Mutating a minibinder against a staphylococcal TetR family regulator

The target is a TetR family transcriptional regulator from Staphylococcus.

Target sequence: MNFLKNNRNTIQSVLNITYYGEVTIIVYNQLYKGIERQVDFDIRYGIRFNIDLEVYMEFLAGGILRIIYAWLKQGQKQSVDELTLEIVKIINGMRETHIKKF

Starting binder sequence: MRYSEYFLAFIAALIRAKAASKKLKEAGVPLEVIISAQEAFDEFEDEAFEAFEEDPDEDSLEEYIEDLEDYVDELEEELAELIEEA

Backbone model:
Amino acid sequence: MNFLKNNRNTIQSVLNITYYGEVTIIVYNQLYKGIERQVDFDIRYGIRFNIDLEVYMEFLAGGILRIIYAWLKQGQKQSVDELTLEIVKIINGMRETHIKKF
Amino acid sequence: MRYSEYFLAFIAALIRAKAASKKLKEAGVPLEVIISAQEAFDEFEDEAFEAFEEDPDEDSLEEYIEDLEDYVDELEEELAELIEEA
């Protein structure tokens, strides 16, 4: 039986990794979508960007995802509101750097 | 900055939903259920945003914010009940 038992344990490990990966992908896609909506609002209201928007949005989504996961791993030492405000500070600072100023 | 308020509410709700998913995992909830819960939040937020985007004004933005806050409030309440019963 060692083959079947070993393969059973391996299958369980792969299934767990797959489910975890799917949650991460869902959260990443949701972050990207939310950022894209904000960029679309900015453009609709006359703001112009001086950076490749796909690069900009990918960078923000990846960075925010990592910030959330680090916060969870470290025991959520900041409140949700505190973390949210820090994320928004980062985004606002990067947005200010990459909008055209006339 | 009406649209800055959108993003603030969106991010806070997303963080709360993800924190709830972690508590579900710690409580021994199967990952399959956690994935479904995260997908349900995603679908709810999409529907709330679509309603806001159809007629974006101060009232519809406030409704979007309230809908998201109500959703995550209920999620956290259901989580607390689940942990108490376990």

All structures here are computed, and each outcome reflects a predicted interface rather than a measured affinity.

Trial 1 makes F7M in the binder's first helix, where F7 lies against the target's G34, I35, Q38 and I91. The mutant ranks higher than the start and becomes the best design so far. M7 keeps target Q38 and I91, gives up G34 and I35, and reaches V88, while binder L8 shifts from target T84 to V88. A flexible methionine probably fits this largely nonpolar surface more easily than a rigid ring.

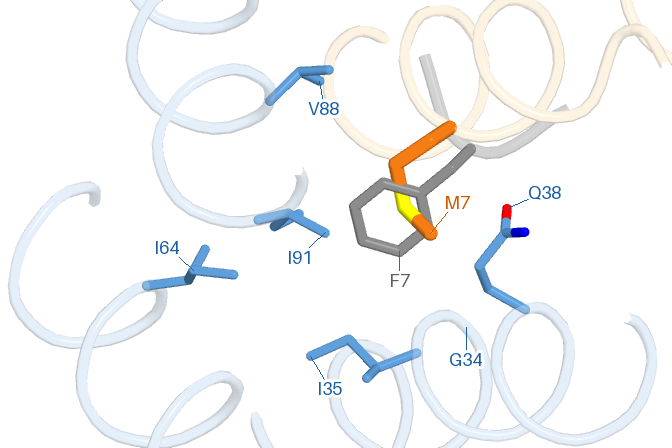
F7M beside target I35, Q38, V88 and I91, with the old side chain gray, the new one orange and target residues blue. Dashes in these pictures mark polar contacts in a single prediction; some don't hold up in repeat predictions, and the text doesn't count them.

Trial 2 combines K18M+L31D+A80E. Binder K18 touches target V23, V27 and L72, binder L31 touches target Y19, and binder A80 has no steady contact. The result is a better predicted binder, and all three mutations are carried forward. M18 sits among target V27, I68, Y69 and L72, D31 stays against Y19, and E80 remains off the interface. Removing a charge from hydrophobic surroundings is a plausible gain, although the trial cannot separate K18M from its companions.

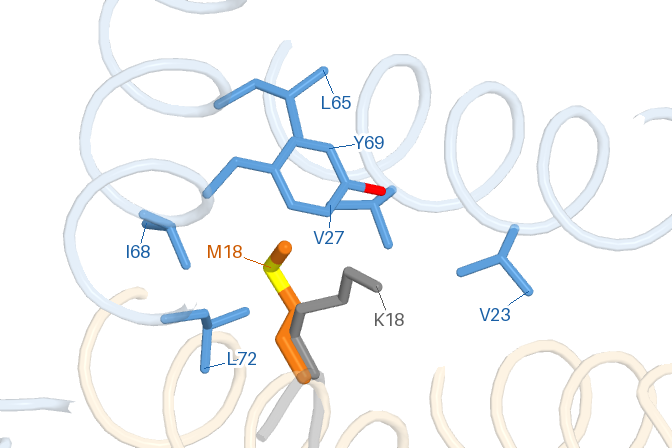
K18M with target V23, V27, L65, I68, Y69 and L72.

Trial 3 tests K25R, at a binder lysine with no consistent target contact. The ranking is essentially unchanged, so K25 stays. R25 rests on target Y20 and hydrogen bonds to it, but a polar contact at the rim may only replace equally good interactions with water.

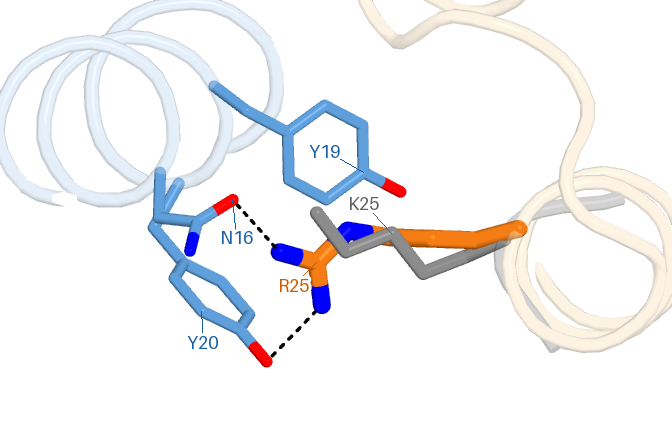
K25R near target N16, Y19 and Y20.

Trial 4 makes P56E in a binder loop, where the proline does not regularly meet the target. This design ranks level with the best design so far and is set aside. E56 forms a salt bridge with target R44, while binder E53 loses its own bridge to that arginine. The likely effect is an even exchange of partners.

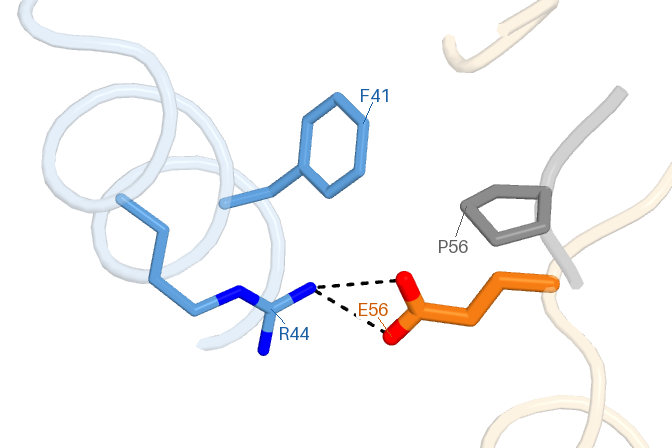
P56E near target F41 and R44.

Trial 5 pairs F10L+R16K. Binder F10 covers target Q30, L31 and G34, and binder R16 leans on target V80. The pair ranks lower. K16 still meets V80, but L10 only grazes Q30 and G34, and binder M7 loses target V88 and I91. Glycine leaves a hollow on a helix surface, which a ring may cover better than leucine does. R16K could also contribute.

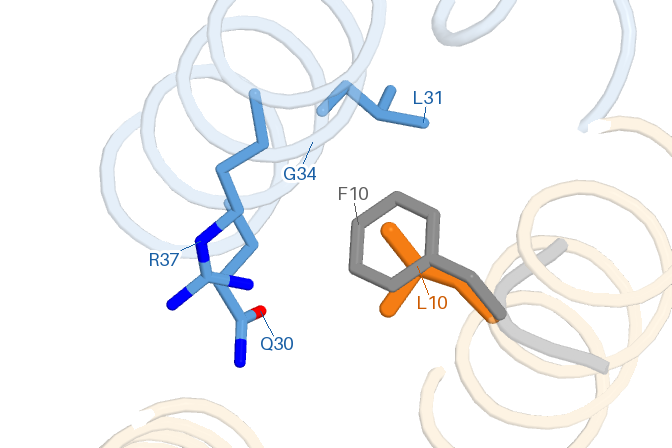
F10L with target Q30, L31, G34 and R37.

In trial 6 the mutations are L8E+F10A+E45T. Binder L8 touches target V88, F10 lies over target Q30, L31 and G34, and binder E45 forms a salt bridge with target R37. Together they give a poorer predicted binder. E8 now places a charge beside V88, A10 makes no steady contact, and T45 merely brushes Q30 and R37. Each change has a plausible cost, so none can be singled out.

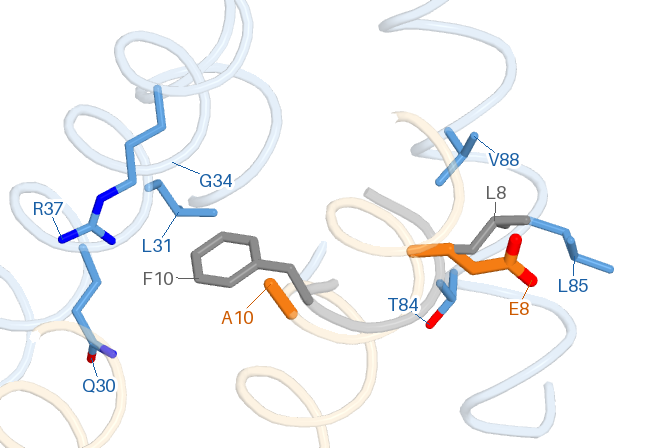
L8E and F10A with target Q30, L31, G34, R37, T84, L85 and V88.

Trial 7 introduces M1L+R16N. At the binder's amino terminus M1 touches target F41, while R16 rests on target V80. The design ranks lower. L1 has no lasting contact, and N16 still touches V80. The lost terminal contact may matter, or asparagine, which is short and less inclined to form helix, may serve less well than arginine.

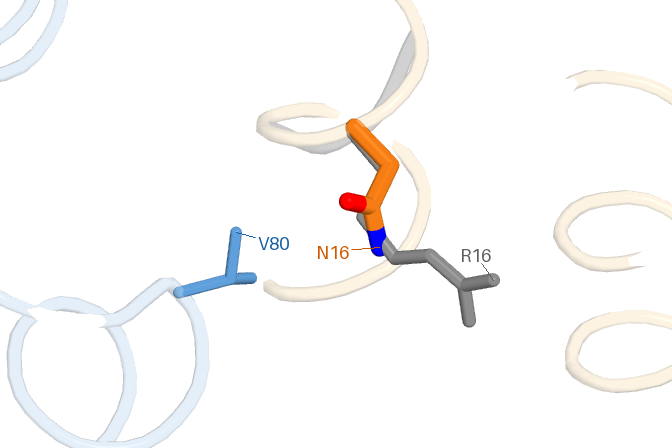
R16N beside target V80.

Trial 8 changes three of the binder's aromatic residues with Y3F+F41M+F49L. In the best design so far, Y3 touches target Q38, D42 and R95 and hydrogen bonds to D42. Binder F41 touches target Q30, and F49 touches target R37 and F41. This combination ranks far lower. F3 lacks the hydroxyl for that bond and lies against target Q38, I91, N92 and R95. M41 hardly reaches Q30, and L49 keeps only R37. Binder F10 also loses Q30, and E53 its bridge to target R44, so the large drop may reflect loosening in several places.

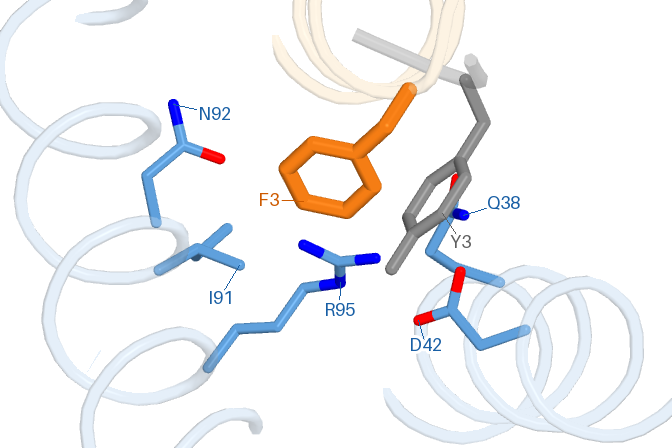
Y3F with target Q38, D42, I91, N92 and R95.

Trial 9 tries F10H+E39Y, replacing the binder's ring over target Q30, L31 and G34 and its glutamate against target I26. Predicted binding is poorer. Y39 keeps I26 and adds a hydrogen bond to target E22, but H10 only skims Q30, G34 and R37, and binder M7 loses target Q38, V88 and I91. The smaller, more polar histidine may be a weak substitute on this patch, though its effect is mixed with that of Y39.

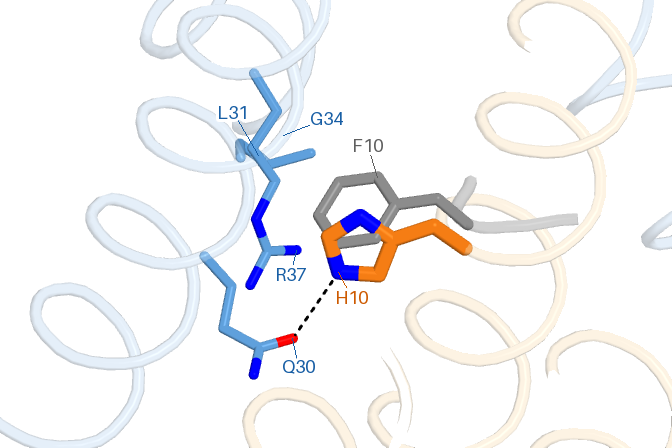
F10H with target Q30, L31, G34 and R37.

Trial 10 enlarges two binder rings with F10W+F49W. F10 contacts target Q30, L31 and G34, and F49 contacts target R37 and F41. The larger rings rank lower. W10 holds L31 and G34 but loses Q30, W49 keeps the same partners as before, and binder Q38 leaves target V23. The extra bulk finds no new partners and may disturb the fit at either site.

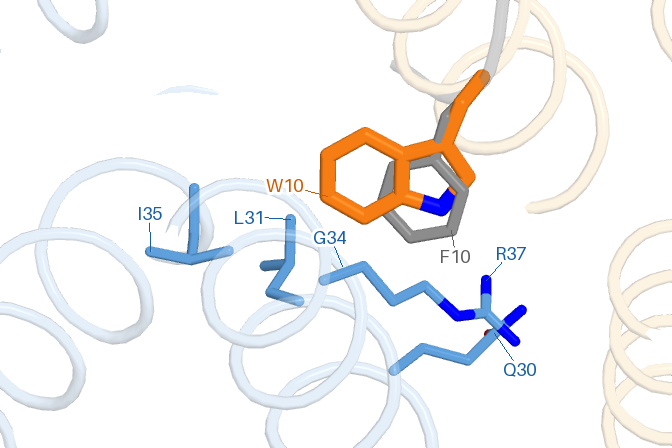
F10W with target Q30, L31, G34, I35 and R37.

Trial 11 makes L14I+D42A. Binder L14 touches target V27 and L31, while binder D42 touches target Q30 and forms a salt bridge with K33. The new design ranks higher and takes over as the best design so far. I14 contacts target Q30 and L31, and A42 keeps Q30 without the bridge. Binder Y6 gains a hydrogen bond to target R37, and M18 reaches target L65. The helices may settle more snugly, and the lost bridge may cost little because binder D46 still pairs with K33. Neither mutation is tested alone.

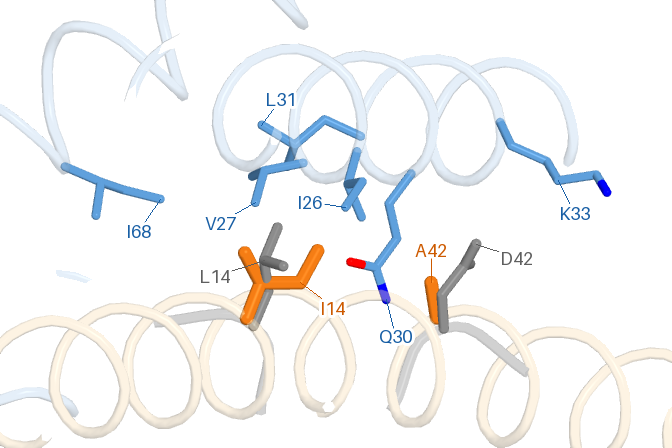
L14I and D42A with target I26, V27, Q30, L31, K33 and I68.

Trial 12 tests F49T by itself, at the binder ring that now rests on target R37. It is a poorer predicted binder. T49 still touches R37, and binder E50 gains a salt bridge to it, but binder Y6 loses its hydrogen bonds to R37 and the backbone of target G34, and M7 loses target I35. The phenylalanine may hold the arginine and the neighboring binder helix in place, a job that a small threonine does less well.

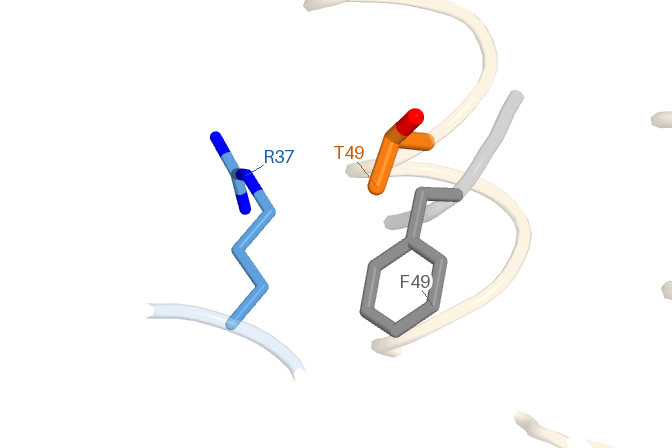
F49T beside target R37.

Trial 13 combines I15W+K25I+Q38Y. Binder I15 nestles among target I68, W71, V80, L83 and T84. Binder K25 now touches target Y19, and binder Q38 touches target V23 and I26. The combination ranks lower. W15 adds target I67 and I87 but loses T84, I25 stays on Y19, and Y38 contacts I26, V27 and Q30, hydrogen bonding to Q30. Meanwhile binder M7 comes away from target I35, V88 and I91. The bulkier residues may win local contacts by displacing the rest of the helix.

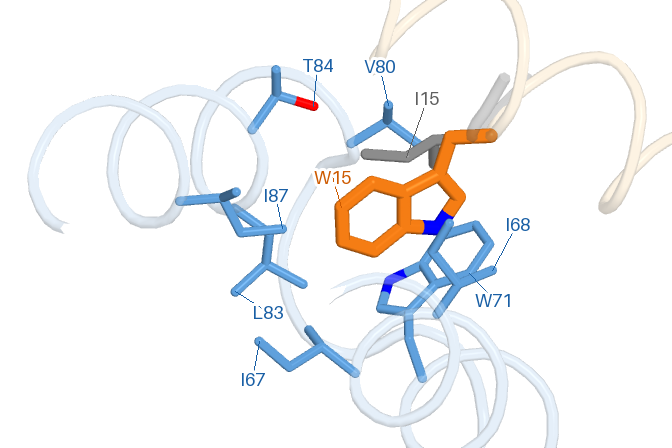
I15W with target I67, I68, W71, V80, L83, T84 and I87.

Trial 14 returns to K25R, this time with the binder's lysine lying against target Y19. The ranking holds about steady, and the mutation is not kept. R25 retains Y19 and hydrogen bonds to target N16, while binder I35 gains Y19 and binder Q38 loses target V23. Again, an added bond at the rim seems to be worth little.

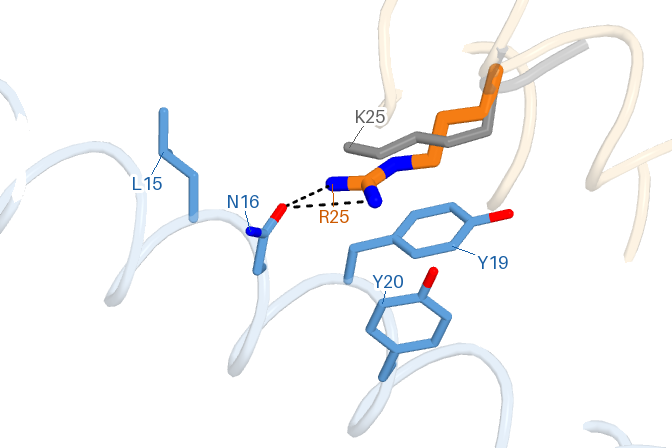
K25R with target L15, N16, Y19 and Y20.

Trial 15 joins F49T+P56E. Binder F49 rests on target R37, and P56 has no steady partner. This is a much poorer predicted binder. T49 stays on R37, while E56 touches target F41, bridges to R44 and hydrogen bonds to Y45. Binder Y6 loses its bond to the target's G34 backbone, M7 loses target I35, and E53 loses R44. These losses partly repeat those of F49T alone, but the contacts do not clearly explain why the drop is larger.

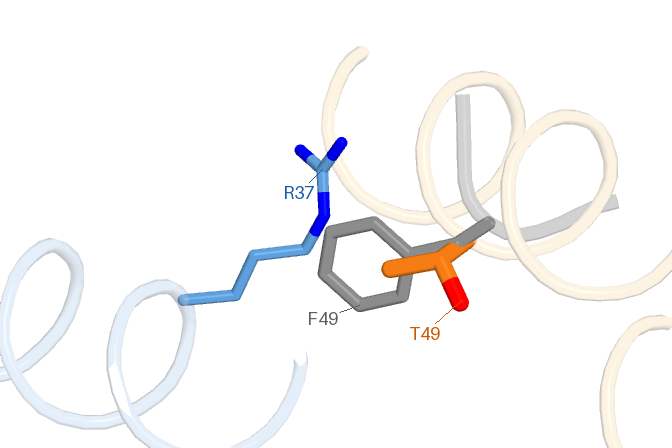
F49T next to target R37.

Trial 16 pairs K25R+P56E, changing the binder lysine on target Y19 and the loop proline that has no regular contact. It ranks about the same as the best design so far, which stays in place. R25 again bonds to target N16, and E56 again takes target R44 from binder E53. Two mutations that were each neutral remain so together, probably because both only rearrange contacts at the edges.

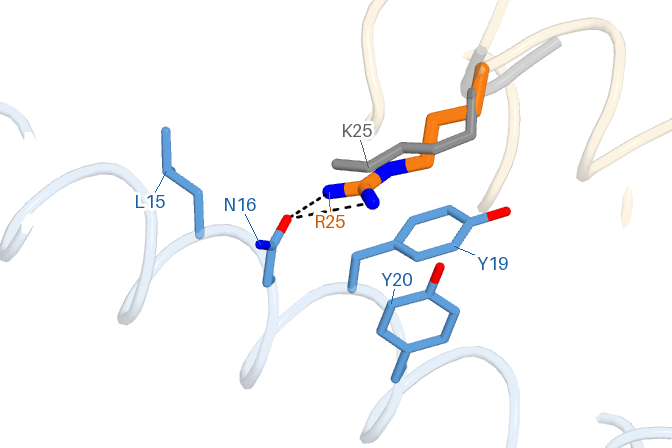
K25R alongside target L15, N16, Y19 and Y20.

Trial 17 makes F10L+F49T, removing the binder's rings over target Q30, L31 and G34 and against target R37. The design ranks lower. L10 makes only glancing contact with G34, and T49 still touches R37. As with F49T alone, binder Y6 loses its hydrogen bonds and M7 loses target I35. That mutation could account for the drop, leaving the separate cost of F10L uncertain.

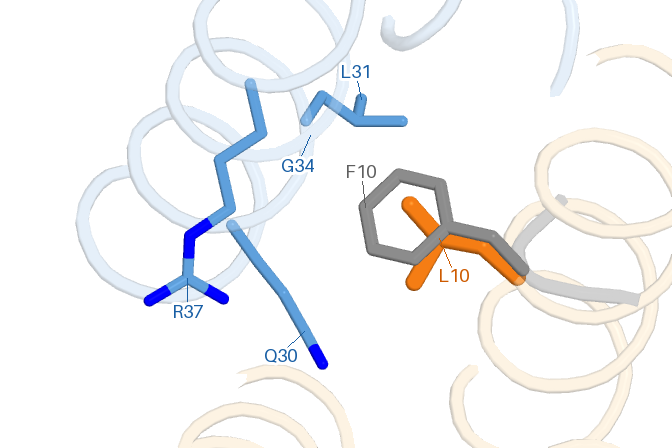
F10L near target Q30, L31, G34 and R37.

The best design overall comes from trial 11 and carries F7M+L14I+K18M+L31D+D42A+A80E. It ranks far higher than the start, and its interface is predicted with confidence.

Final binder sequence: MRYSEYMLAFIAAIIRAMAASKKLKEAGVPDEVIISAQEAFAEFEDEAFEAFEEDPDEDSLEEYIEDLEDYVDELEEELEELIEEA

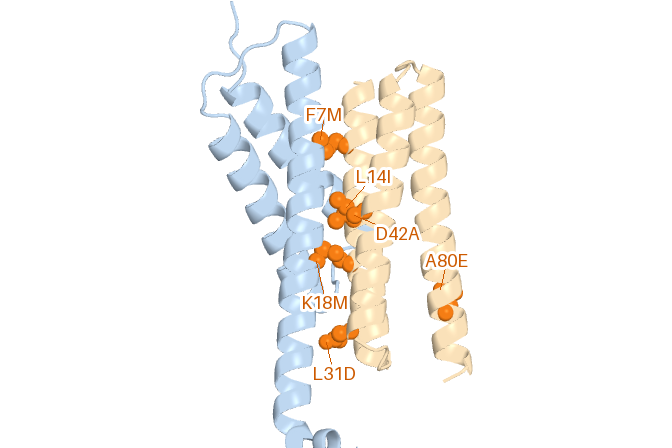
The final complex, with the target pale blue, the binder pale orange and side chains that differ from the start as orange spheres.

For this target, the predictions favor a binder whose first helix presents nonpolar side chains of moderate size. M7 meets target I35, V88 and I91, I11 meets I64 and I87, I14 meets L31, I15 meets I68, W71 and L83, and M18 meets V27, L65, Y69 and L72. Methionine is preferred to phenylalanine at binder position 7, the only gain traced to a single mutation.

The predictions also favor keeping phenylalanine at binder position 10, over target G34, and at 49, against target R37. Every design that replaces either ranks lower, although only F49T is tested in isolation. Binder Y3 and Y6 supply hydrogen bonds to the target's backbone, and on the second helix the acidic E45, D46 and E53 face target K33, R37 and R44.

Shrinking those rings or crowding the interface with tryptophan appears unfavorable. New polar contacts from binder positions 25 and 56 bring no predicted benefit, and a new contact is best judged together with whatever it displaces.